# Side-chain swaps in a nanobody modelled against a Gilliamella HigA antidote protein

Target, a HigA-family addiction module antidote protein from Gilliamella (possibly one domain of it): MIIGAFMEMFNPSHPGEILLDEVLPNTLNMTITDFAKHLGFSRETISRVLHGKAPISPTLAWRLELAGISTARMWLSLQSQYDLWQIKHKSNQPEIIRLVPCIDEDEDILRIAEDRLRNPGKIIEVNVDDL

Starting nanobody (VHH): QVKLQQSGGGLVQPGGSLRLSCAASESLSDLFIMGWYRQAPGNQRELVATILNPSITNYADSVKGRFTISRDNAKNTVYLQMNNLEPGDTAVYYCNLKLLGGSRKLEDYWGQGTQVTVSS

Here is the predicted structure of the unmutated complex.
């Protein structure tokens, strides 16, 4: 069983906020300044991530892993899930037309094929829209 | 749902040792923090030790050098080795797991508790 980053999340927190609210206070006992210095970033850069104002970059995710804070893959997955949730729940999105047929059309195609086998010569006329 | 099963504890003389165990019911492969908290009567529950996967540890000042938290990933088990015990270590010890849930923050799971008594 897989728990965590590989499950589909509902309304996920920004992963920087998980670092700020859960990881730092429970395990690391570091100020934001000290944490940033350890990772080789400016305090401002890390503060923006921790407050959900900037994404966890691949560089930051890798340095978190090097510091022993889970894995880069996990942090990037969490960031991706957050970003996707935000995009899916934006207002005023463009209309994107599906490029492949619906599953229900596949059922219709199978029914039409069965009719063609029984009644050669008429099936094409019935299903012009499906072909 | 994850369940935590604790074992160990008991009565020991000052200067003695005990080892506490806490087994998680499921394999843990993502972000998690496991640890031990303790509560003496009339007091708030306090942190003793934590381990962040894979290996970052943190200890309360009162137990540094005497207690060691460790993890056996193959058994999904965390251990607290308690050496040089003092009467002030007498408490109910609780295993804790903070695990990334389905939506947002780390979710807390607690073991049932085990009594540790240090008395001559």
């Amino acid at each position: 069983m897989i728990i965590g980053a590989f499950m589909e999340m509902f309304n996920p927190s920004h992963p920087g906020e998980i670092l700020l609210d859960e990881v730092l206070p429970n395990t690391l006992n570091m100020t934001i300044t000290d944490f940033a210095k350890h990772l080789g970033f400016s305090r401002e850069t890390i503060s923006r991530v921790l407050h959900g104002k900037a994404p966890i970059s691949p560089t930051l995710a890798w340095r978190l892993e090097l510091a022993g804070i889970s894995t880069a893959r996990m942090w990037l997955s969490l960031q991706s899930q957050y970003d996707l949730w935000q995009i899916k729940h934006k207002s005023n999105q463009p209309e994107i037309i599906r490029l492949v047929p619906c599953i229900d059309e596949d059922e219709d195609i199978l029914r039409i094929a069965e009719d063609r086998l029984r009644n050669p010569g008429k099936i094409i006329e019935v299903n012009v829209d499906d072909l | 749902q994850v369940k935590l099963q604790q074992s160990g504890g008991g009565l020991v003389q000052p200067g003695g040792s005990l080892r506490l165990s806490c087994a998680a019911s499921e394999s843990l492969s993502d972000l998690f923090i496991m640890g031990w908290y303790r509560q003496a009567p009339g007091n708030q529950r306090e942190l003793v030790a934590t381990i962040l996967n894979p290996s970052i540890t943190n200890y309360a000042d009162s137990v540094k050098g005497r207690f060691t938290i460790s993890r056996d990933n193959a058994k999904n088990t965390v251990y607290l080795q308690m050496n040089n015990l003092e009467p002030g270590d007498t408490a109910v010890y609780y295993c804790n797991l903070k695990l990334l849930g389905g939506s947002r923050k780390l979710e807390d799971y607690w073991g049932q508790g085990t009594q540790v008594t240090v008395s001559s």

The site comprised a target loop from Phe10 to Ser13, helical positions including Ile18, Glu22, Asn26, Thr27, Leu28, Met74 and Leu78, and a second loop from Gly68 to Ser70. Initially, the binder's CDR1 lay against Met74 and Trp75, CDR2 against Asn26 to Leu28 and the second loop, and CDR3 mainly against Ser13, Ile18, Glu22 and Leu78.

All structures and binding effects here were computed, so they are plausible estimates rather than measurements. Residues are numbered sequentially along each chain, not by an antibody scheme. Each candidate was made from, and compared with, the best binder to that point, called the parent sequence.

1. The CDR2 swap p.Asn53Asp was predicted to impair binding severely. Binder Asn53 had formed a backbone-to-backbone hydrogen bond with target Ser70, whereas the candidate had no reliable placement on the target. Aspartate retains that backbone, so its negative charge may have been unwelcome beside this loop.

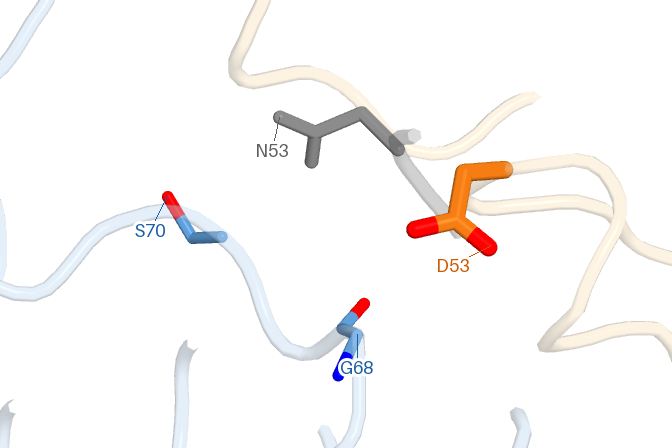
The p.Asn53Asp swap, overlaid on the parent's pose near target Gly68 and Ser70, with the old side chain gray, the new one orange and target residues blue. Dashes in these pictures mark polar contacts in a single prediction; the description keeps to bonds found in a majority of the models.

2. Together, p.Ser27Arg and p.Ser29Gly in CDR1 had an essentially neutral predicted effect. The serines had only grazed target Met1 and Ile2, and neither replacement made a lasting contact, suggesting that both positions were peripheral. The parent sequence was retained.

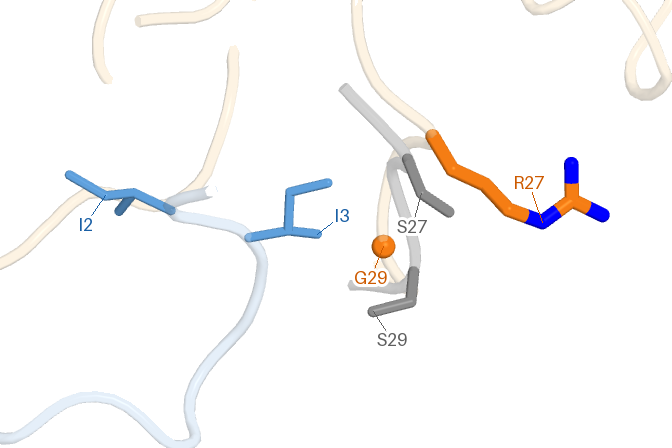
The p.Ser27Arg and p.Ser29Gly swaps with target Ile2 and Ile3.

3. For p.Ile33Val in CDR1, the predicted effect was negative. Binder Ile33 had lightly touched target Glu22, Val23, Asn26 and Thr27; with one methyl group fewer, the complex became uncertain. Such faint contacts hardly explained the result.

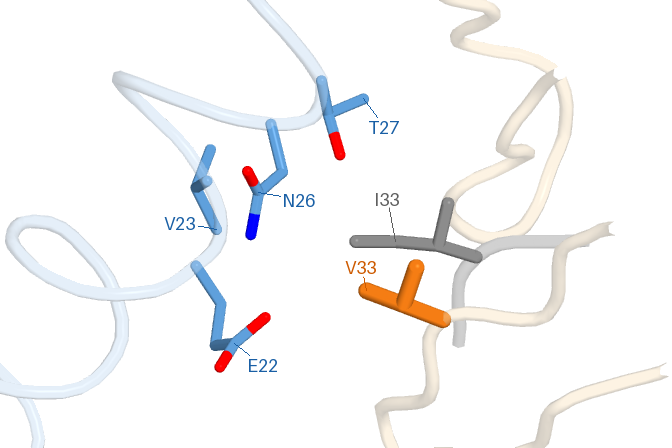
The p.Ile33Val swap with target Glu22, Val23, Asn26 and Thr27.

4. The CDR3 pair p.Leu100Ser and p.Gly102Asp was predicted to impair binding. Binder Leu100 had rested against target Met9 and Leu78, while Gly102 had brushed Met9 and Phe10. No dependable pose emerged. Both swaps put polar groups beside nonpolar side chains, and either could have been responsible.

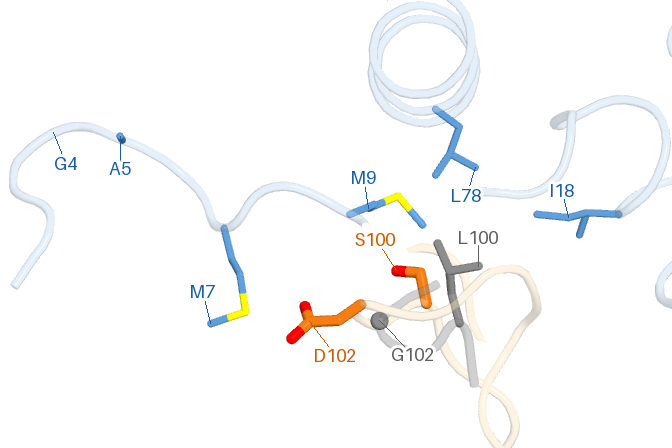
The p.Leu100Ser and p.Gly102Asp swaps with target Met7, Met9, Ile18 and Leu78.

5. Combining p.Glu26Met and p.Leu31Gln in CDR1 with p.Arg104Ser and p.Leu106Lys in CDR3 gave a strongly negative predicted effect. In the parent sequence, Glu26 had skimmed target Met1, Leu31 had packed against Met74 and Trp75, Arg104 against Ser13, and Leu106 against Ile18 and Glu22. The candidate could not be placed with confidence, perhaps because polar residues had replaced both leucines.

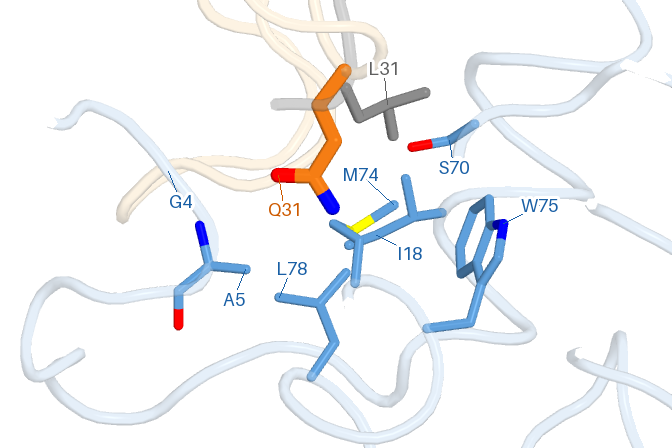
The p.Leu31Gln swap, overlaid on the parent's pose near target Ile18, Ser70, Met74 and Trp75.

6. The CDR3 swap p.Gly102Phe was predicted to improve binding. Where glycine had only brushed target Met9 and Phe10, the ring packed against Met7, a favorable nonpolar pairing. Binder Lys98 also gained a salt bridge to target Glu22, and binder Arg104 reached Pro12 and Leu78, so the benefit may have come partly from a resettled CDR3. This candidate became the parent sequence.

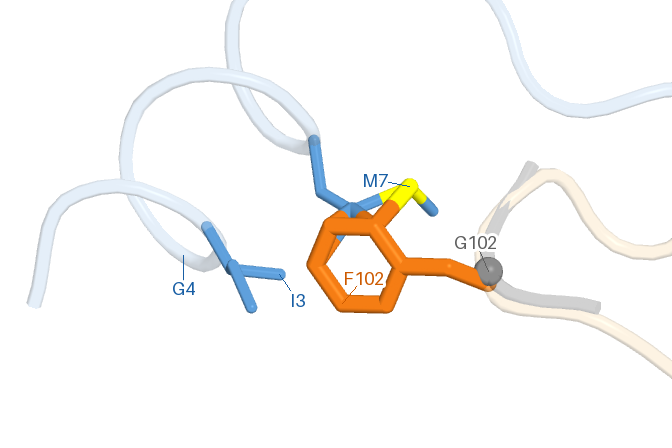
The p.Gly102Phe swap with target Ile3, Gly4 and Met7.

7. With p.Leu31Phe and p.Phe32Asn in CDR1, the predicted effect was positive. Binder Leu31 had contacted target Ile18, Met74 and Trp75; Phe31 contacted Ile18, Ser70 and Met74. Position 32 had no persistent partner before or after. The broader ring may have fitted this largely hydrophobic patch better, although the swaps were not separated. Both were carried forward.

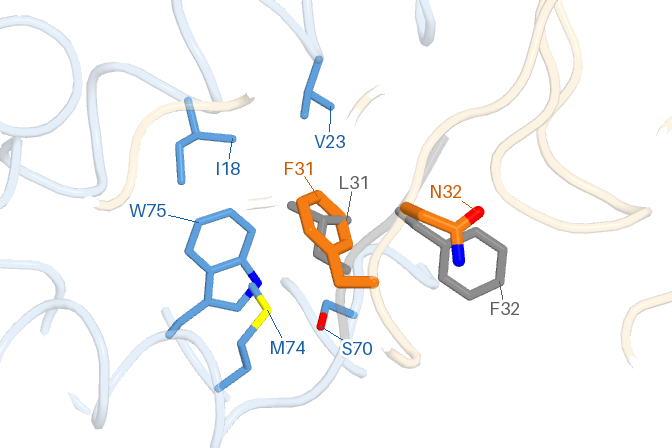
The p.Leu31Phe and p.Phe32Asn swaps with target Ile18, Ser70, Met74 and Trp75.

8. Introducing p.Ile33His in CDR1 was predicted to impair binding greatly. Binder Ile33 had made only marginal contact with target Thr27, yet histidine left the pose unresolved. Since valine had also fared poorly, isoleucine's particular shape may have supported the neighboring binder loops.

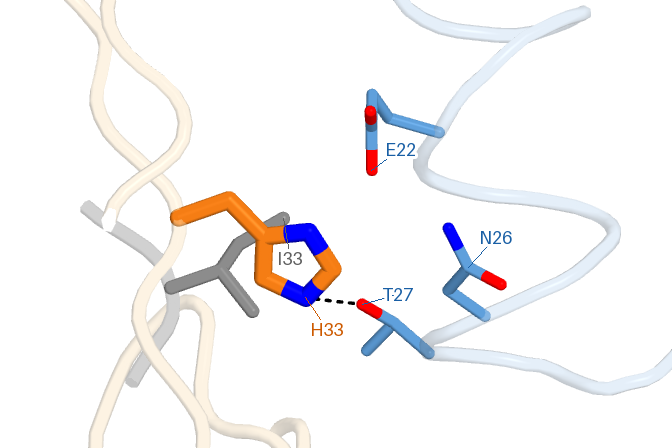
The p.Ile33His swap with target Glu22, Asn26 and Thr27.

9. A candidate carrying p.Phe31Tyr, p.Ile56Val, p.Ser103Lys and p.Leu106Thr, spread over all three CDRs, had a large negative predicted effect. Binder Phe31 had lain against target Ile18, Ser70 and Met74, Ile56 against Leu28 and Gly68, and Leu106 against Ile18 and Glu22; Ser103 had bonded to the Ser13 backbone. No trustworthy pose remained. An added hydroxyl, two shortened side chains and a new charge were all possible causes.

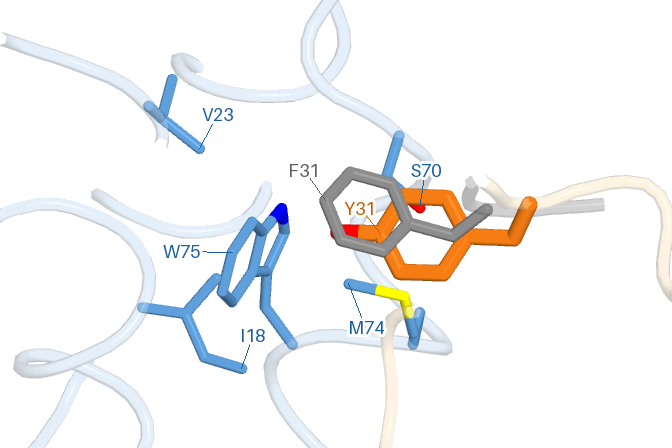
The p.Phe31Tyr swap, overlaid on the parent's pose near target Ile18, Ser70 and Met74.

10. Alone, p.Leu100Tyr in CDR3 was predicted to impair binding markedly. Binder Leu100 had packed against target Ile18 and Leu78, and the tyrosine candidate found no convincing position. A rigid, hydroxyl-tipped ring probably matched these aliphatic partners less well.

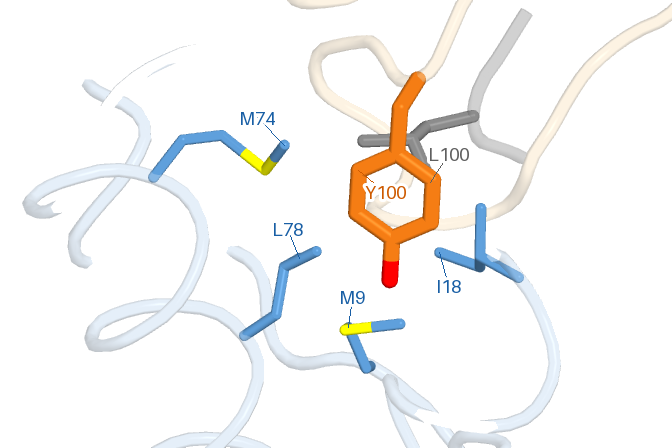
The p.Leu100Tyr swap with target Met9, Ile18, Met74 and Leu78.

11. The predicted effect of p.Ile33Val with p.Leu106Gly was strongly negative. Binder Ile33 had grazed target Thr27, and Leu106 had covered Ile18 and Glu22; the new complex was poorly defined. Valine alone had cost less in an earlier parent sequence, suggesting that removing the leucine side chain added to the damage.

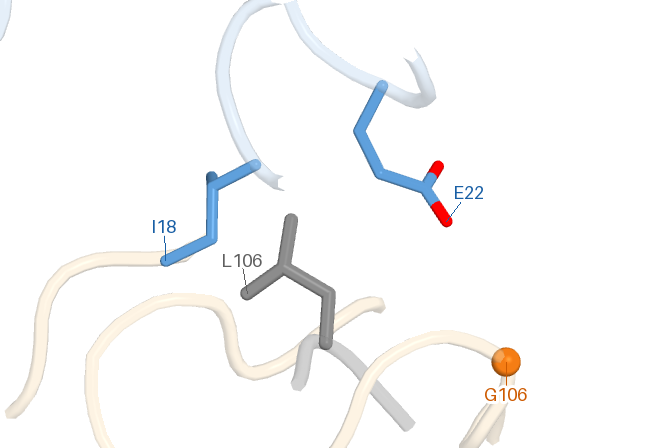
The p.Leu106Gly swap, overlaid on the parent's pose near target Ile18 and Glu22.

12. Pairing p.Pro54Thr in CDR2 with p.Ser103Gly in CDR3 was predicted to impair binding substantially. Binder position 54 made no stable contact either way. Gly103 lacked the backbone bond that Ser103 had made to target Ser13 and merely skimmed Met9 through Ser13. Both swaps allowed more backbone freedom, which may have loosened the loops in this setting.

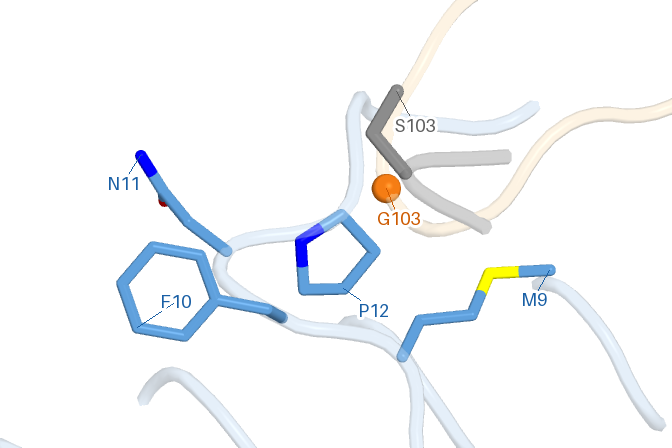
The p.Ser103Gly swap with target Met9, Phe10, Asn11 and Pro12.

13. The swaps p.Ser29Pro in CDR1 and p.Ser103Gly, p.Arg104Asn and p.Lys105Arg in CDR3 were jointly predicted to improve binding. Binder position 29 stayed without steady contacts, and this time Gly103 kept the backbone bond to target Ser13. Binder Arg104 had packed against Met9, Pro12 and Leu78 and hydrogen-bonded to Gln81; Asn104 packed against Pro12, Ser13 and Leu78 and bonded to the backbones of the last two. Binder Lys105 had simply leaned on Ser13, whereas Arg105 bonded to it and to the Asn11 backbone. This network plausibly outweighed the loss of the salt bridge between binder Lys98 and target Glu22, though no single swap could be credited. All four entered the parent sequence.

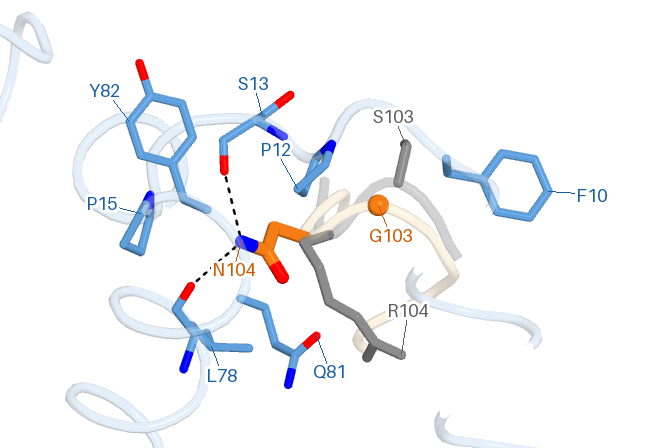
The p.Arg104Asn and p.Ser103Gly swaps with target Pro12, Ser13, Leu78 and Gln81.

14. Predicted binding was about unchanged by p.Asn53Arg in CDR2. Arginine preserved the hydrogen bond that binder Asn53 now made to the target Gly68 backbone and added packing there, but binder Ile56 lost contact with target Leu28. Gain and loss may have cancelled, and the swap was not adopted.

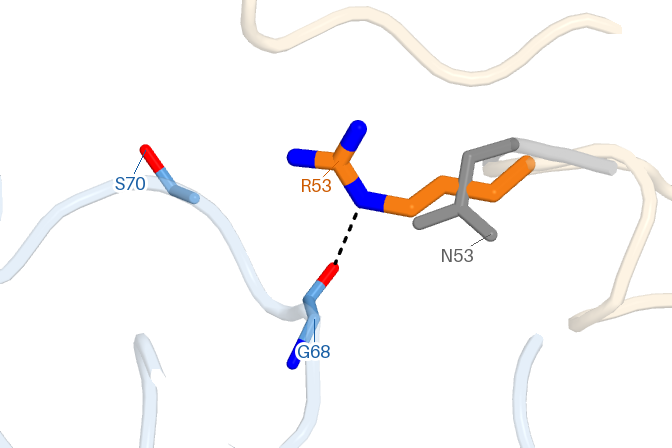
The p.Asn53Arg swap with target Gly68 and Ser70.

15. For p.Leu100Pro in CDR3, the predicted effect was sharply negative. Proline lost leucine's contact with target Leu78. Binder Leu47, Leu52 and Arg105 also lost their contacts with Asn26, Thr27 and the Asn11 backbone, respectively, although the Lys98 salt bridge returned. Proline's constrained backbone may have distorted CDR3 and shifted the whole binder.

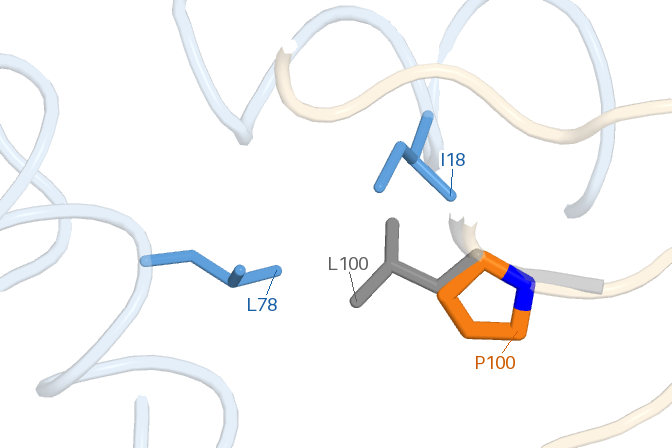
The p.Leu100Pro swap with target Ile18 and Leu78.

16. The set p.Asn53Arg, p.Leu100Phe, p.Asn104Thr and p.Arg105Lys was predicted to impair binding heavily. Binder Arg53 kept the bond to target Gly68, Phe100 added Ile18 and Met74 to its Leu78 contact, and the Lys98 salt bridge reappeared. However, Thr104 retained only Pro12 packing and the Ser13 backbone bond, Lys105 scarcely reached Ser13, and Gly103 lost its backbone bond. Binder Leu47 and Ile56 also parted from target Asn26 and Leu28. The gains apparently could not offset the thinner hydrogen-bond network and lost packing.

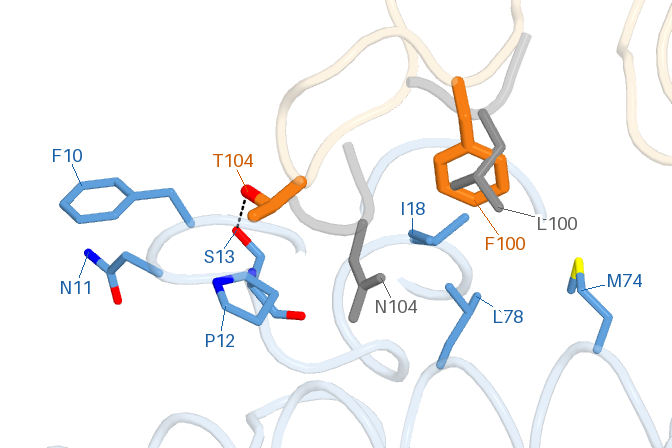
The p.Asn104Thr and p.Leu100Phe swaps with target Pro12, Ser13, Ile18, Met74 and Leu78.

17. A large negative effect was predicted for p.Phe31Leu, p.Phe102Arg, p.Gly103Ser and p.Arg105Lys together. Binder Leu31 kept target Ser70 and Met74 but lost Ile18, which binder Leu100 picked up. Arg102 packed against target Met7, where Phe102 no longer had a steady contact, and Ser103 preserved the Ser13 backbone bond. Lys105 traded arginine's hydrogen bonds for simple packing on Ser13, while binder Leu47, Leu52 and Asn58 lost packing against target Asn26 or Thr27. These scattered losses probably acted together.

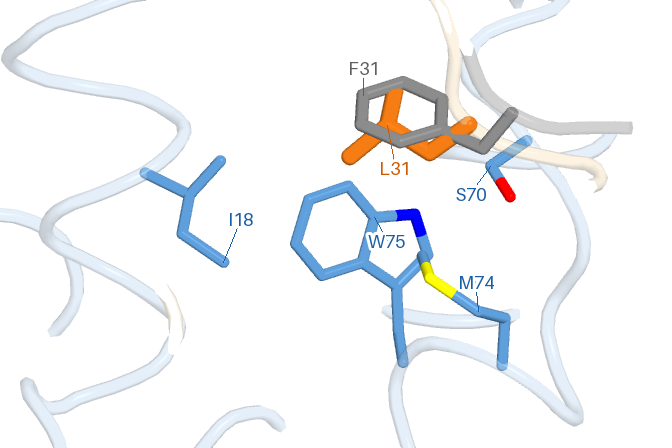
The p.Phe31Leu swap with target Ile18, Ser70, Met74 and Trp75.

18. The CDR2 swaps p.Leu52Tyr and p.Asn58Thr, with p.Leu100Met and p.Asn104Phe in CDR3, were predicted to impair binding severely. Binder Leu52 had rested on target Thr27 and Leu100 on Leu78, while Asn58 had bonded to the Asn26 backbone and Asn104 to those of Ser13 and Leu78. The candidate had no credible pose, possibly because both amides were removed and bulky rings introduced.

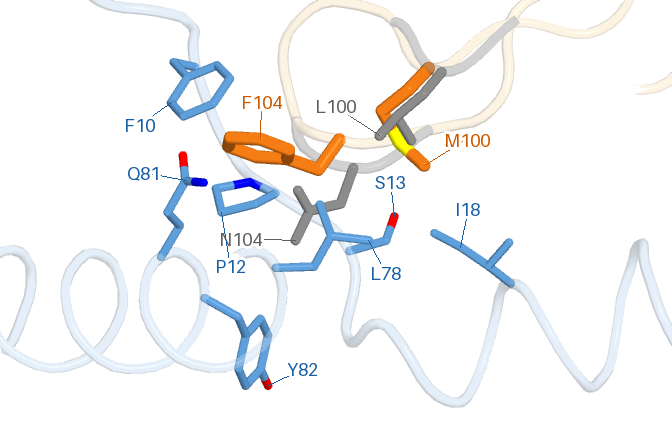
The p.Asn104Phe and p.Leu100Met swaps with target Pro12, Ser13, Ile18 and Leu78.

Candidate 13 was the best overall, with a confidently modelled interface and far better predicted binding than the start. It carried p.Ser29Pro, p.Leu31Phe, p.Phe32Asn, p.Gly102Phe, p.Ser103Gly, p.Arg104Asn and p.Lys105Arg.

Final sequence: QVKLQQSGGGLVQPGGSLRLSCAASESLPDFNIMGWYRQAPGNQRELVATILNPSITNYADSVKGRFTISRDNAKNTVYLQMNNLEPGDTAVYYCNLKLLGFGNRLEDYWGQGTQVTVSS

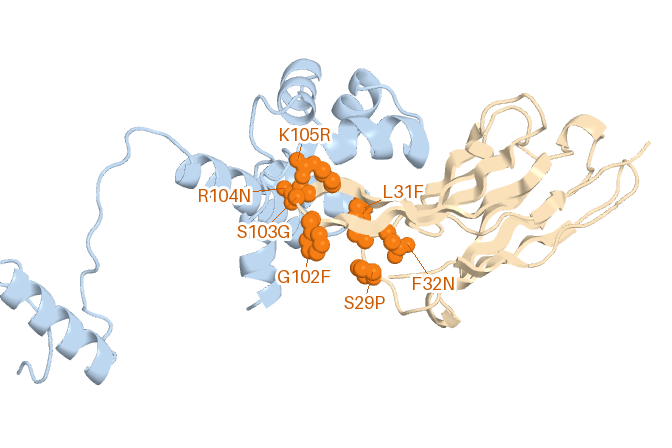
The final complex, with the target pale blue, the binder pale orange and side chains differing from the start as orange spheres.

Against this target, the predictions favored nonpolar side chains on the helical patch: binder Phe31 against Ile18 and Met74, Leu100 against Leu78, and Leu106 against Ile18 and Glu22. They also favored hydrogen bonds to the target backbone around Asn11, Ser13 and Leu78, supplied by the binder's Gly103 backbone, the compact amide of Asn104 and the long, multi-donor Arg105. Support for positions 31 and 103 to 106 came only from combined swaps. Phenylalanine was preferred to glycine at binder position 102, although its direct contact did not persist.

On the other flank, the favored design used polar Thr50 and Asn58 to bond to the target Asn26 backbone, and Asn53, replaceable by arginine, to bond to Gly68. Nonpolar Leu47 in the framework, Leu52 and Ile56 covered target Asn26 to Leu28. The predictions argued against aspartate at binder position 53, valine or histidine at 33, tyrosine or proline at 100 and, less directly, polar or truncated residues at 31 and 106. They did not favor gaining the salt bridge to target Glu22 at the expense of the hydrogen bonds around Ser13.